Student: The target is S-adenosylmethionine tRNA ribosyltransferase from Bacteroidota.

Target sequence: MQHYEEIATTILSTATHRGAEKSTCPSEIARMLFPDNWRNHMQDVREVATDLHKKGSVVITQKGVPVDVEHMKGPVRIKISKIN

Starting nanobody, numbered sequentially along the chain: QVQLQESGGGLVQPGSSLRLSCAASGFTFELTLMHWVRQAPGKGPEWVSIISLLGKITNYATSVKGRFSISRDNPSKTLYLQMNSLRPEDSAVYYCARAGFDGEGVIIPFGIDYRGQGTQVTVSS

This is the structural model for those sequences.
Amino acid sequence: MQHYEEIATTILSTATHRGAEKSTCPSEIARMLFPDNWRNHMQDVREVATDLHKKGSVVITQKGVPVDVEHMKGPVRIKISKIN
Amino acid sequence: QVQLQESGGGLVQPGSSLRLSCAASGFTFELTLMHWVRQAPGKGPEWVSIISLLGKITNYATSVKGRFSISRDNPSKTLYLQMNSLRPEDSAVYYCARAGFDGEGVIIPFGIDYRGQGTQVTVSS
């Protein structure tokens, strides 16, 4: 995957800065890194977020509850994991 | 205490080059998206460029694309802007800035946080 390390580091930095009470989202990350064509990078951001979730670094939620990342569809939020 | 200190500006002729530096302290520089912003007299701030945490993704305003190059050195906590083919309309005070600090989120261009005194660039024919 192109840009994995940059996307992963950006997700973690943003989520950590927001703290446990707030969240970020894939579109925000994509707009930060790729402002001219951010929609083209949405899937990459979602895939990196999913990988970070599987590693326990973030929690992906939908409507405030953790999502099944294997079947997630639609808008999601990304929060820093309290373990990390 | 967050500190951003810009340097490297000056008075130059059109077509000249300048390299700006920004020394950062008081925050985790290597975990922060960094920007250059400029402000000409009587105008609001204009976003110039952004660089990702590891320096591998960069973006530029249309007005400077192809002429300016943003870079960073994380060990020395320093941000750079190489400005080539300078034009009179590039004259401004240049500021380095963090994204998303002291405010809600990392929102560009609305969440850009700059605190340095800036460095003056004047391009005069």

Tutor: Every structure and every effect on binding here is computed rather than measured, reflecting how a structure prediction model judges the interface.

Student: What do S52R and F101I do to the starting binder?

Tutor: Together they are predicted to be strongly deleterious. In the parent, S52 in CDR2 hydrogen-bonds to target E6, and F101 in CDR3 rests against target H17. The mutant cannot be placed reliably. Arginine may be too bulky for serine's spot, but either mutation could be responsible.

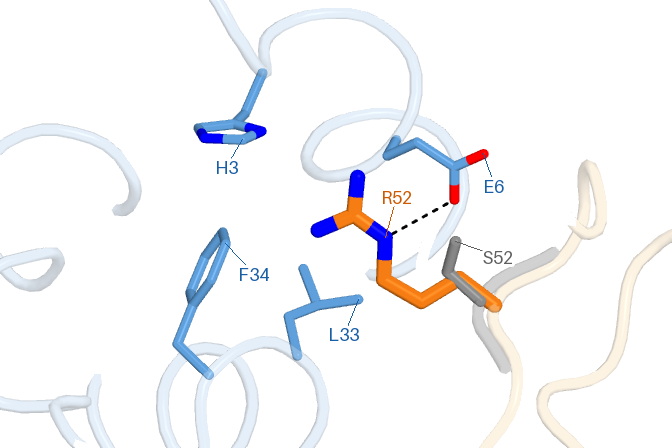
S52R is shown with target H3, E6, L33 and F34, with the old side chain gray, the new one orange and target residues blue. Throughout, dashed lines are the polar contacts of just the one model drawn; the text counts only contacts that most of the models share.

Student: What about F101L with G105E?

Tutor: This design outperforms the parent by a wide margin in silico, and both mutations carry forward. L101 keeps the contact with target H17 and adds a backbone hydrogen bond to target R18. Position 105, also in CDR3, makes no consistent contact before or after. Leucine may fit better than the aromatic ring, though neither mutation can take the credit alone.

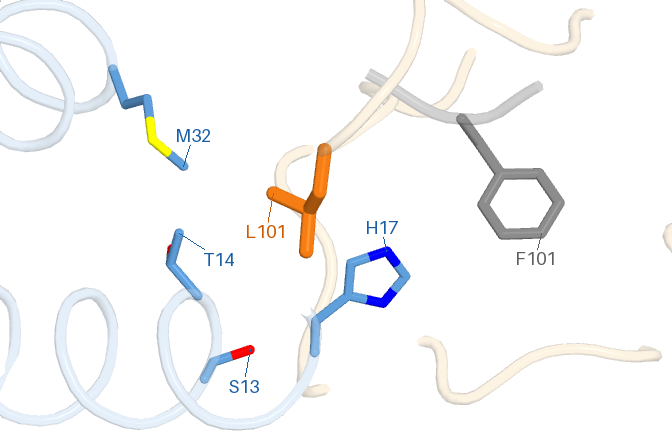
F101L is shown with target S13, T14, H17 and M32.

Student: How do L31D and L54I fare?

Tutor: They underperform badly in silico. The parent's L31 in CDR1 makes a backbone hydrogen bond to target S13. Its L54 in CDR2 lies against target E5 and E6, with a backbone hydrogen bond to the latter. The mutant has no dependable pose, so its contacts cannot separate the two effects.

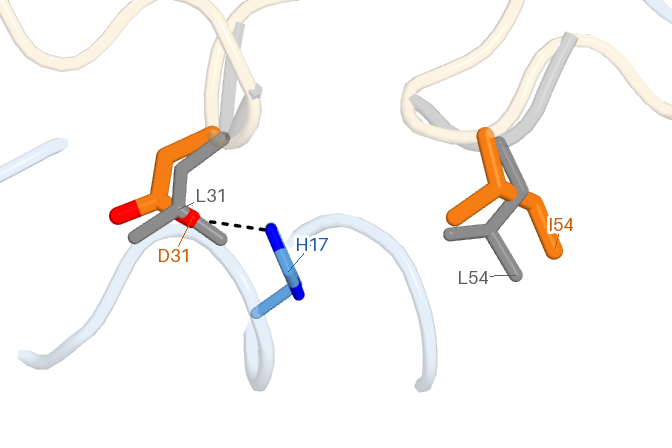
L54I and L31D are shown with target H17.

Student: And G103P, in CDR3?

Tutor: It is predicted to be beneficial, and this design becomes the parent. Glycine has no lasting contact, and proline only grazes target R18 and E28. Its neighbors change more: binder D102 trades a hydrogen bond to target H17 for a salt bridge with target K22, binder E104 also pairs with K22, and binder E105 hydrogen-bonds to H17. Proline restricts the backbone, so it plausibly holds these acidic side chains toward their partners.

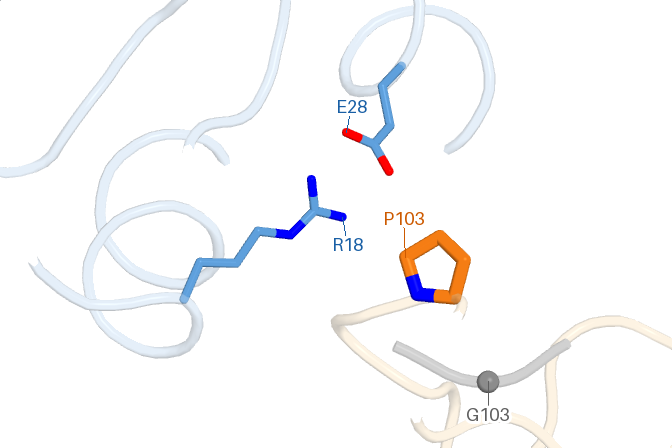
G103P is shown with target R18 and E28.

Student: What happens with L53Y and N59V?

Tutor: The predicted effect is severely deleterious. In the parent's CDR2, L53 sits against target T9 and makes a backbone hydrogen bond to target E6, while N59 hydrogen-bonds to the backbone of target L33 and touches target P35. No convincing complex emerges for the mutant. Valine lacks asparagine's hydrogen-bonding amide and tyrosine may crowd the helix, so both are suspects.

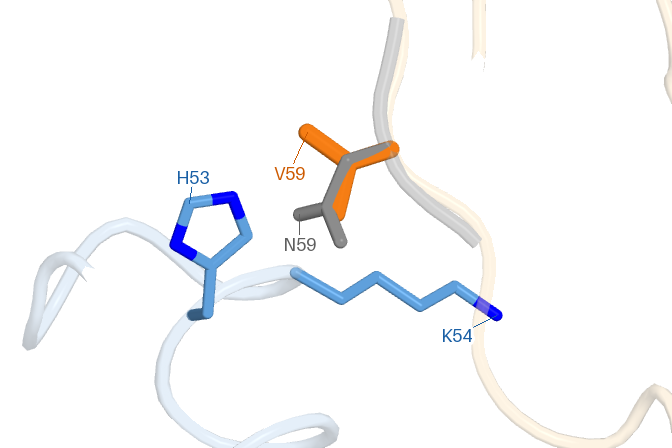
N59V is shown with target H53 and K54.

Student: How does L101Y compare?

Tutor: It underperforms the parent in silico. Tyrosine keeps leucine's contacts with target H17 and R18, reaches target T14 and M32, and hydrogen-bonds to target S13. However, binder E104 loses target K22, and binder E105 loses H17. The larger ring seems to gain its contacts at the expense of the rest of the loop.

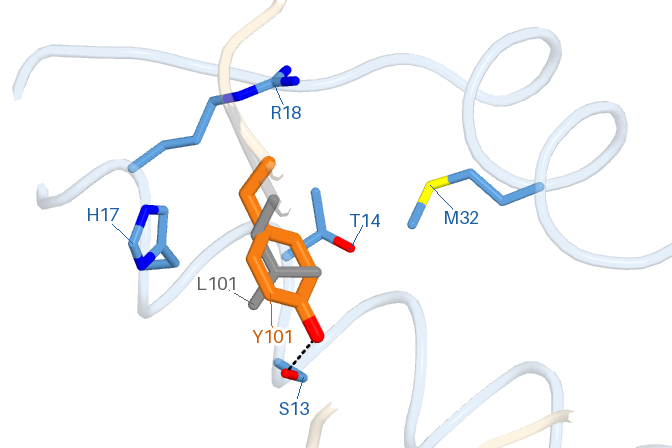
L101Y is shown with target S13, T14, H17, R18 and M32.

Student: What does L53K do?

Tutor: It is predicted to be highly deleterious. Leucine's contacts with target T9 and E6 give way to an uncertain pose. Lysine might look suited to this acidic stretch, but the side chain here meets threonine, where burying a charge is probably costly.

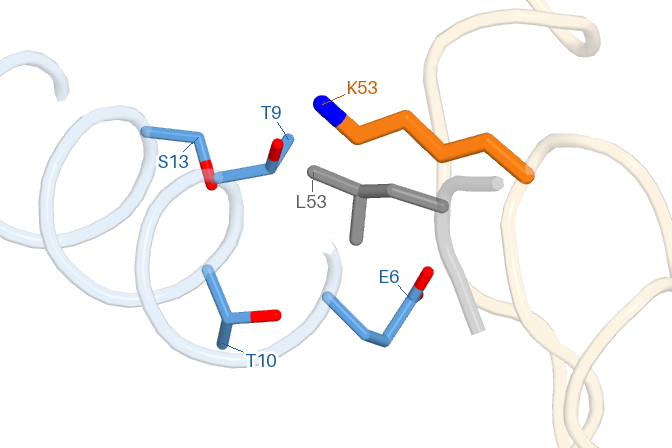
L53K is shown with target E6, T9, T10 and S13.

Student: And L54T together with L101E?

Tutor: That pair underperforms heavily in silico, and the binder sits differently. Residue 54 leaves target E5 and E6 for target H17, while residue 101 leaves target H17 and R18 for a backbone hydrogen bond to target R77. Replacing both leucines with polar residues may remove packing that favors the original arrangement.

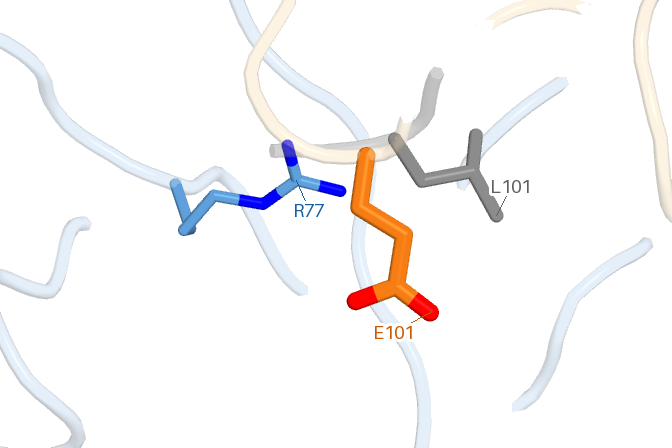
L101E is shown with target R77.

Student: What about L33S and L101N in the binder?

Tutor: The prediction is strongly deleterious. Binder L33 in CDR1 normally leans on target M32, as L101 does on target H17, and the mutant has no trustworthy placement. Serine and asparagine offer less nonpolar surface, a likely cost, although their separate shares are unknown.

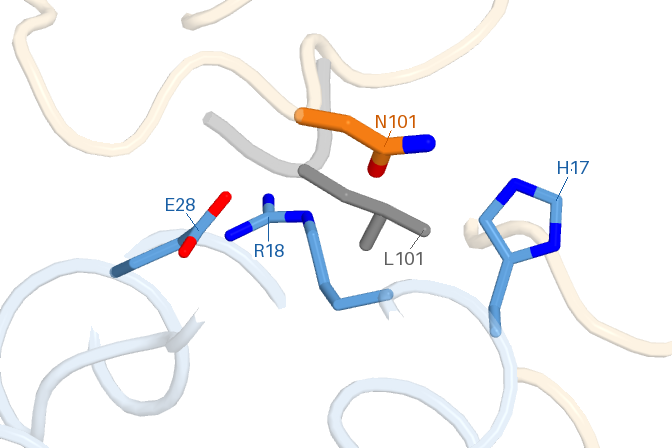
L101N is shown with target H17, R18 and E28.

Student: How does E104I do?

Tutor: In silico, it underperforms. The salt bridge from this CDR3 position to target K22 disappears, and isoleucine finds no stable partner. Binder D102 also loses K22, and binder E105 loses target H17. A branched hydrophobic residue here may unsettle the surrounding loop.

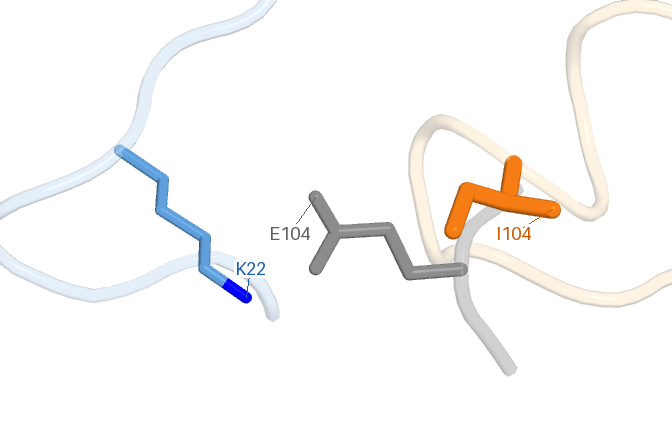
E104I is shown with target K22.

Student: And T32Y, in CDR1?

Tutor: This mutation is predicted to be beneficial and joins the parent. Threonine makes no persistent contact, whereas tyrosine just brushes target H17. The longer side chain may fill space at the edge of the interface, but so light a contact does not fully explain the gain.

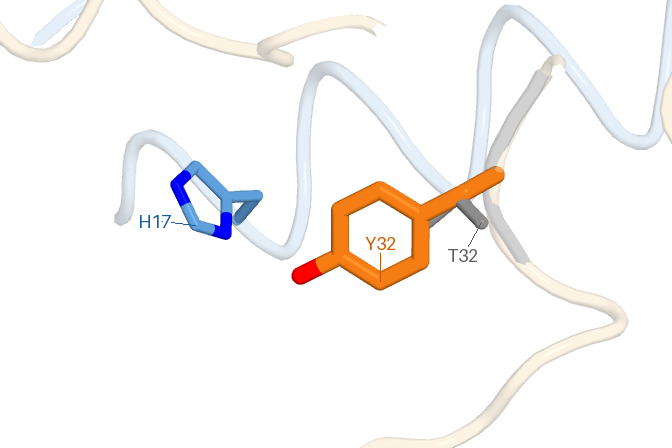
T32Y is shown with target H17.

Student: What does E104S do?

Tutor: It is predicted to be neutral, and the parent keeps E104. The salt bridge with target K22 fades to a faint touch, while binder L31 gains packing against target S13. That bridge therefore looks dispensable, suggesting that the cost of E104I comes from its wider disturbance of the loop.

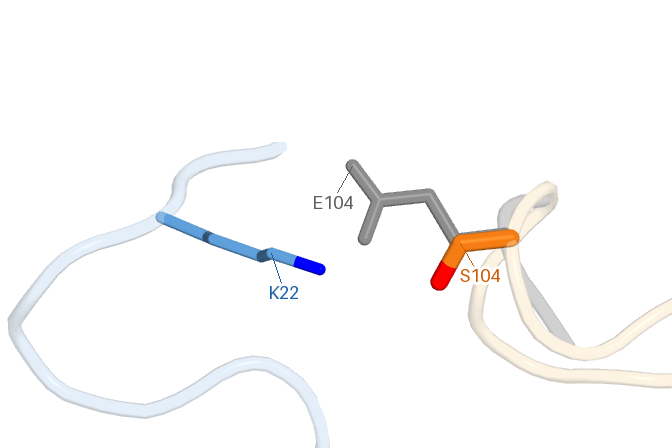
E104S is shown with target K22.

Student: How about L31D with K56R?

Tutor: This design greatly underperforms in silico. In the parent, L31 has its backbone hydrogen bond to target S13. K56 in CDR2 forms a salt bridge with target E5 and meets target E6 through packing and a backbone hydrogen bond. The mutant's pose is unresolved. Arginine preserves the charge, making aspartate the likelier cause, though this pair cannot establish that.

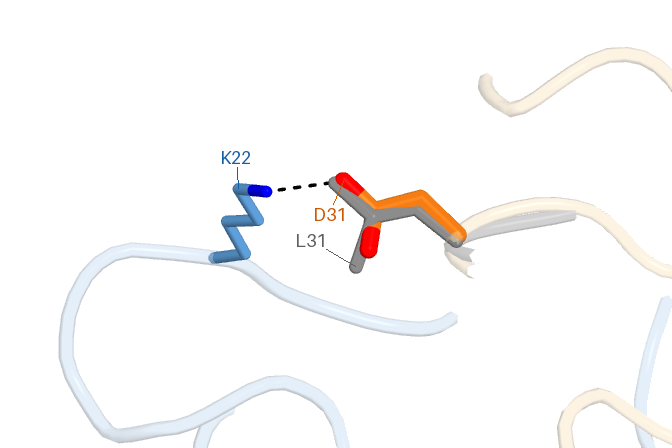
L31D is shown with target K22.

Student: And L31N by itself?

Tutor: It is predicted to be sharply deleterious, leaving no reliable pose. Leucine's backbone hydrogen bond to target S13 does not explain such sensitivity to the side chain. Perhaps leucine supports the shape of CDR1, which would also fit both designs containing L31D.

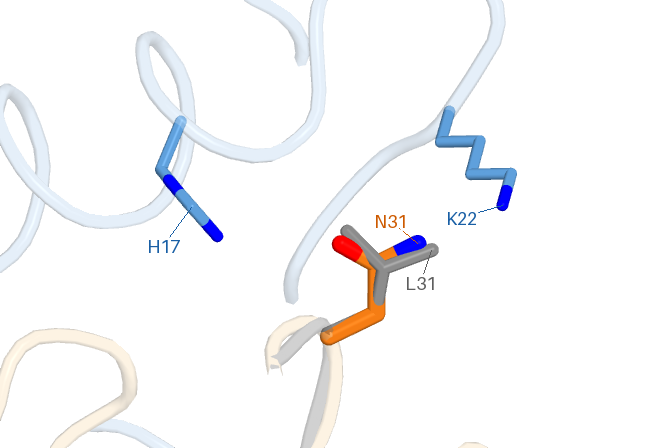
L31N is shown with target H17 and K22.

Student: What happens with L54H?

Tutor: It underperforms drastically in silico. Leucine fits against target E5 and E6, whereas the histidine variant cannot be positioned with confidence. Glutamates have nonpolar stems beneath their charged tips, and an aliphatic side chain may suit these better than a polar ring.

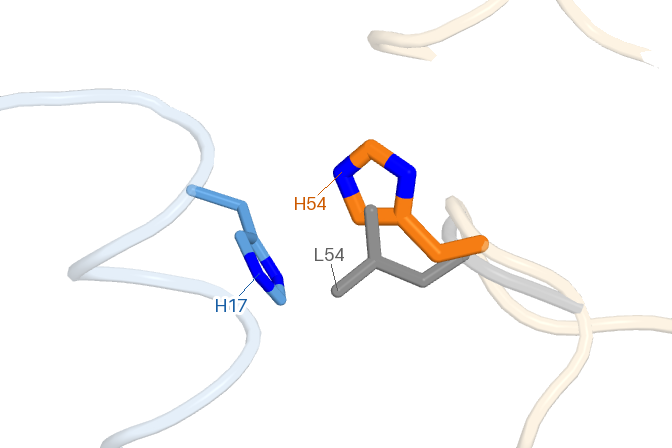
L54H is shown with target H17.

Student: And L54I by itself?

Tutor: The predicted effect is neutral, and L54 stays. Isoleucine preserves the packing against target E5 and E6 and the backbone hydrogen bond, although binder K56 loses its salt bridge with E5. This tolerance points to L31D as the problem in their earlier pairing, albeit on a different parent.

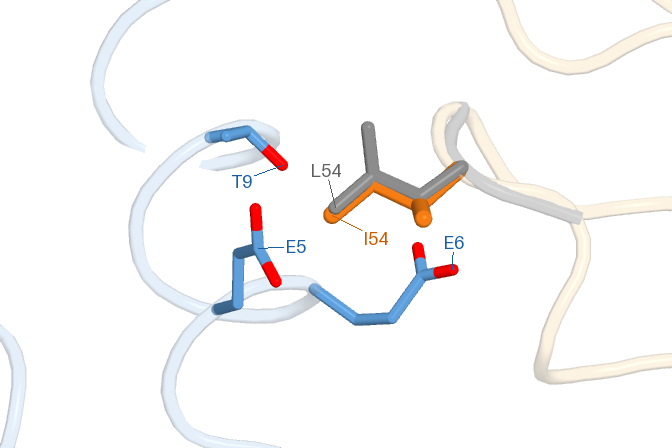
L54I is shown with target E5, E6 and T9.

Student: How does L101I fare?

Tutor: It is predicted to be deleterious. Isoleucine keeps target H17 and adds target T14, but loses the backbone hydrogen bond to target R18. Binder S52 and L54 gain some packing, while binder G55 and K56 lose contacts with target E6, and binder D102 loses target K22. Branching close to the backbone may shift how the binder sits.

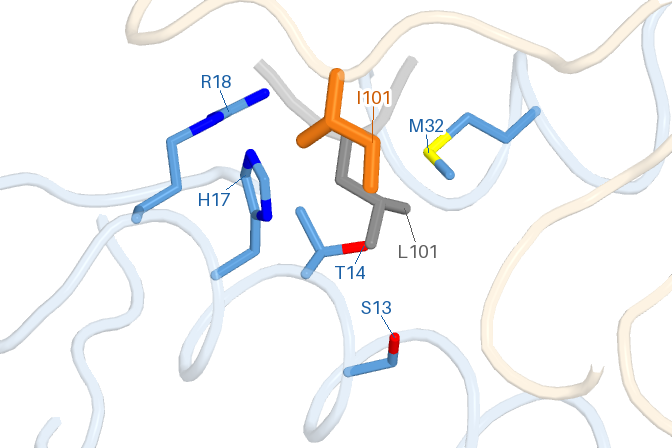
L101I is shown with target S13, T14, H17, R18 and M32.

Student: What about L53H with I57S?

Tutor: The pair underperforms severely in silico. The parent's L53 contacts target E6 and T9, and its I57, also in CDR2, nestles among target H3, E6, L33 and F34. No credible pose remains. Lost hydrophobic packing is a reasonable explanation, but it cannot be assigned to one position.

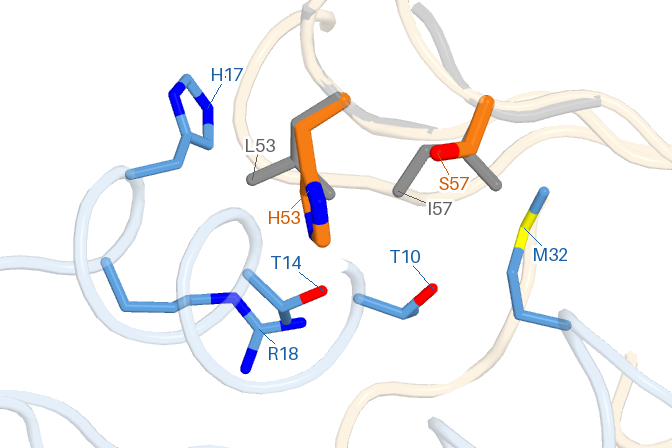
L53H and I57S are shown with target T10, T14, H17, R18 and M32.

Student: Which design is best overall?

Tutor: The one carrying T32Y, F101L, G103P and G105E. It far outperforms the start in silico, and its interface is predicted with confidence.

Its sequence is: QVQLQESGGGLVQPGSSLRLSCAASGFTFELYLMHWVRQAPGKGPEWVSIISLLGKITNYATSVKGRFSISRDNPSKTLYLQMNSLRPEDSAVYYCARAGLDPEEVIIPFGIDYRGQGTQVTVSS

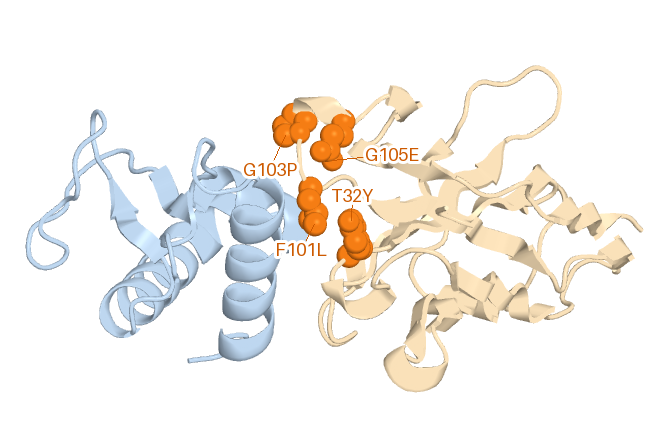
The whole final complex shows the target in pale blue and the binder in pale orange, with side chains that differ from the start as orange spheres.

Student: So what does this target want from a binder?

Tutor: The predictions favor a CDR2 that surrounds target E6 with hydrogen bonds, from a small S52 and through backbone bonds involving positions 53 to 56. Aliphatic side chains supply the packing: leucine at 53, leucine or isoleucine at 54, and isoleucine at 57. In CDR1 they favor leucine at 31 and tyrosine at 32, with binder L33 against target M32. Binder N59 and K65 extend the interface to target P35 and D36. The evidence for positions 33, 52, 56, 57 and 59 comes only from contacts and paired mutations, and for 55 and 65 from contacts alone.

In CDR3, the predictions favor leucine at 101 against target H17, proline at 103, and acidic residues at 102 and 105 facing target K22 and H17. Position 104 accepts glutamate or serine. They disfavor polar or charged replacements for the binder's interface leucines, tyrosine or isoleucine at 101, and isoleucine at 104. A new contact is a poor trade here when it costs the neighboring residues theirs.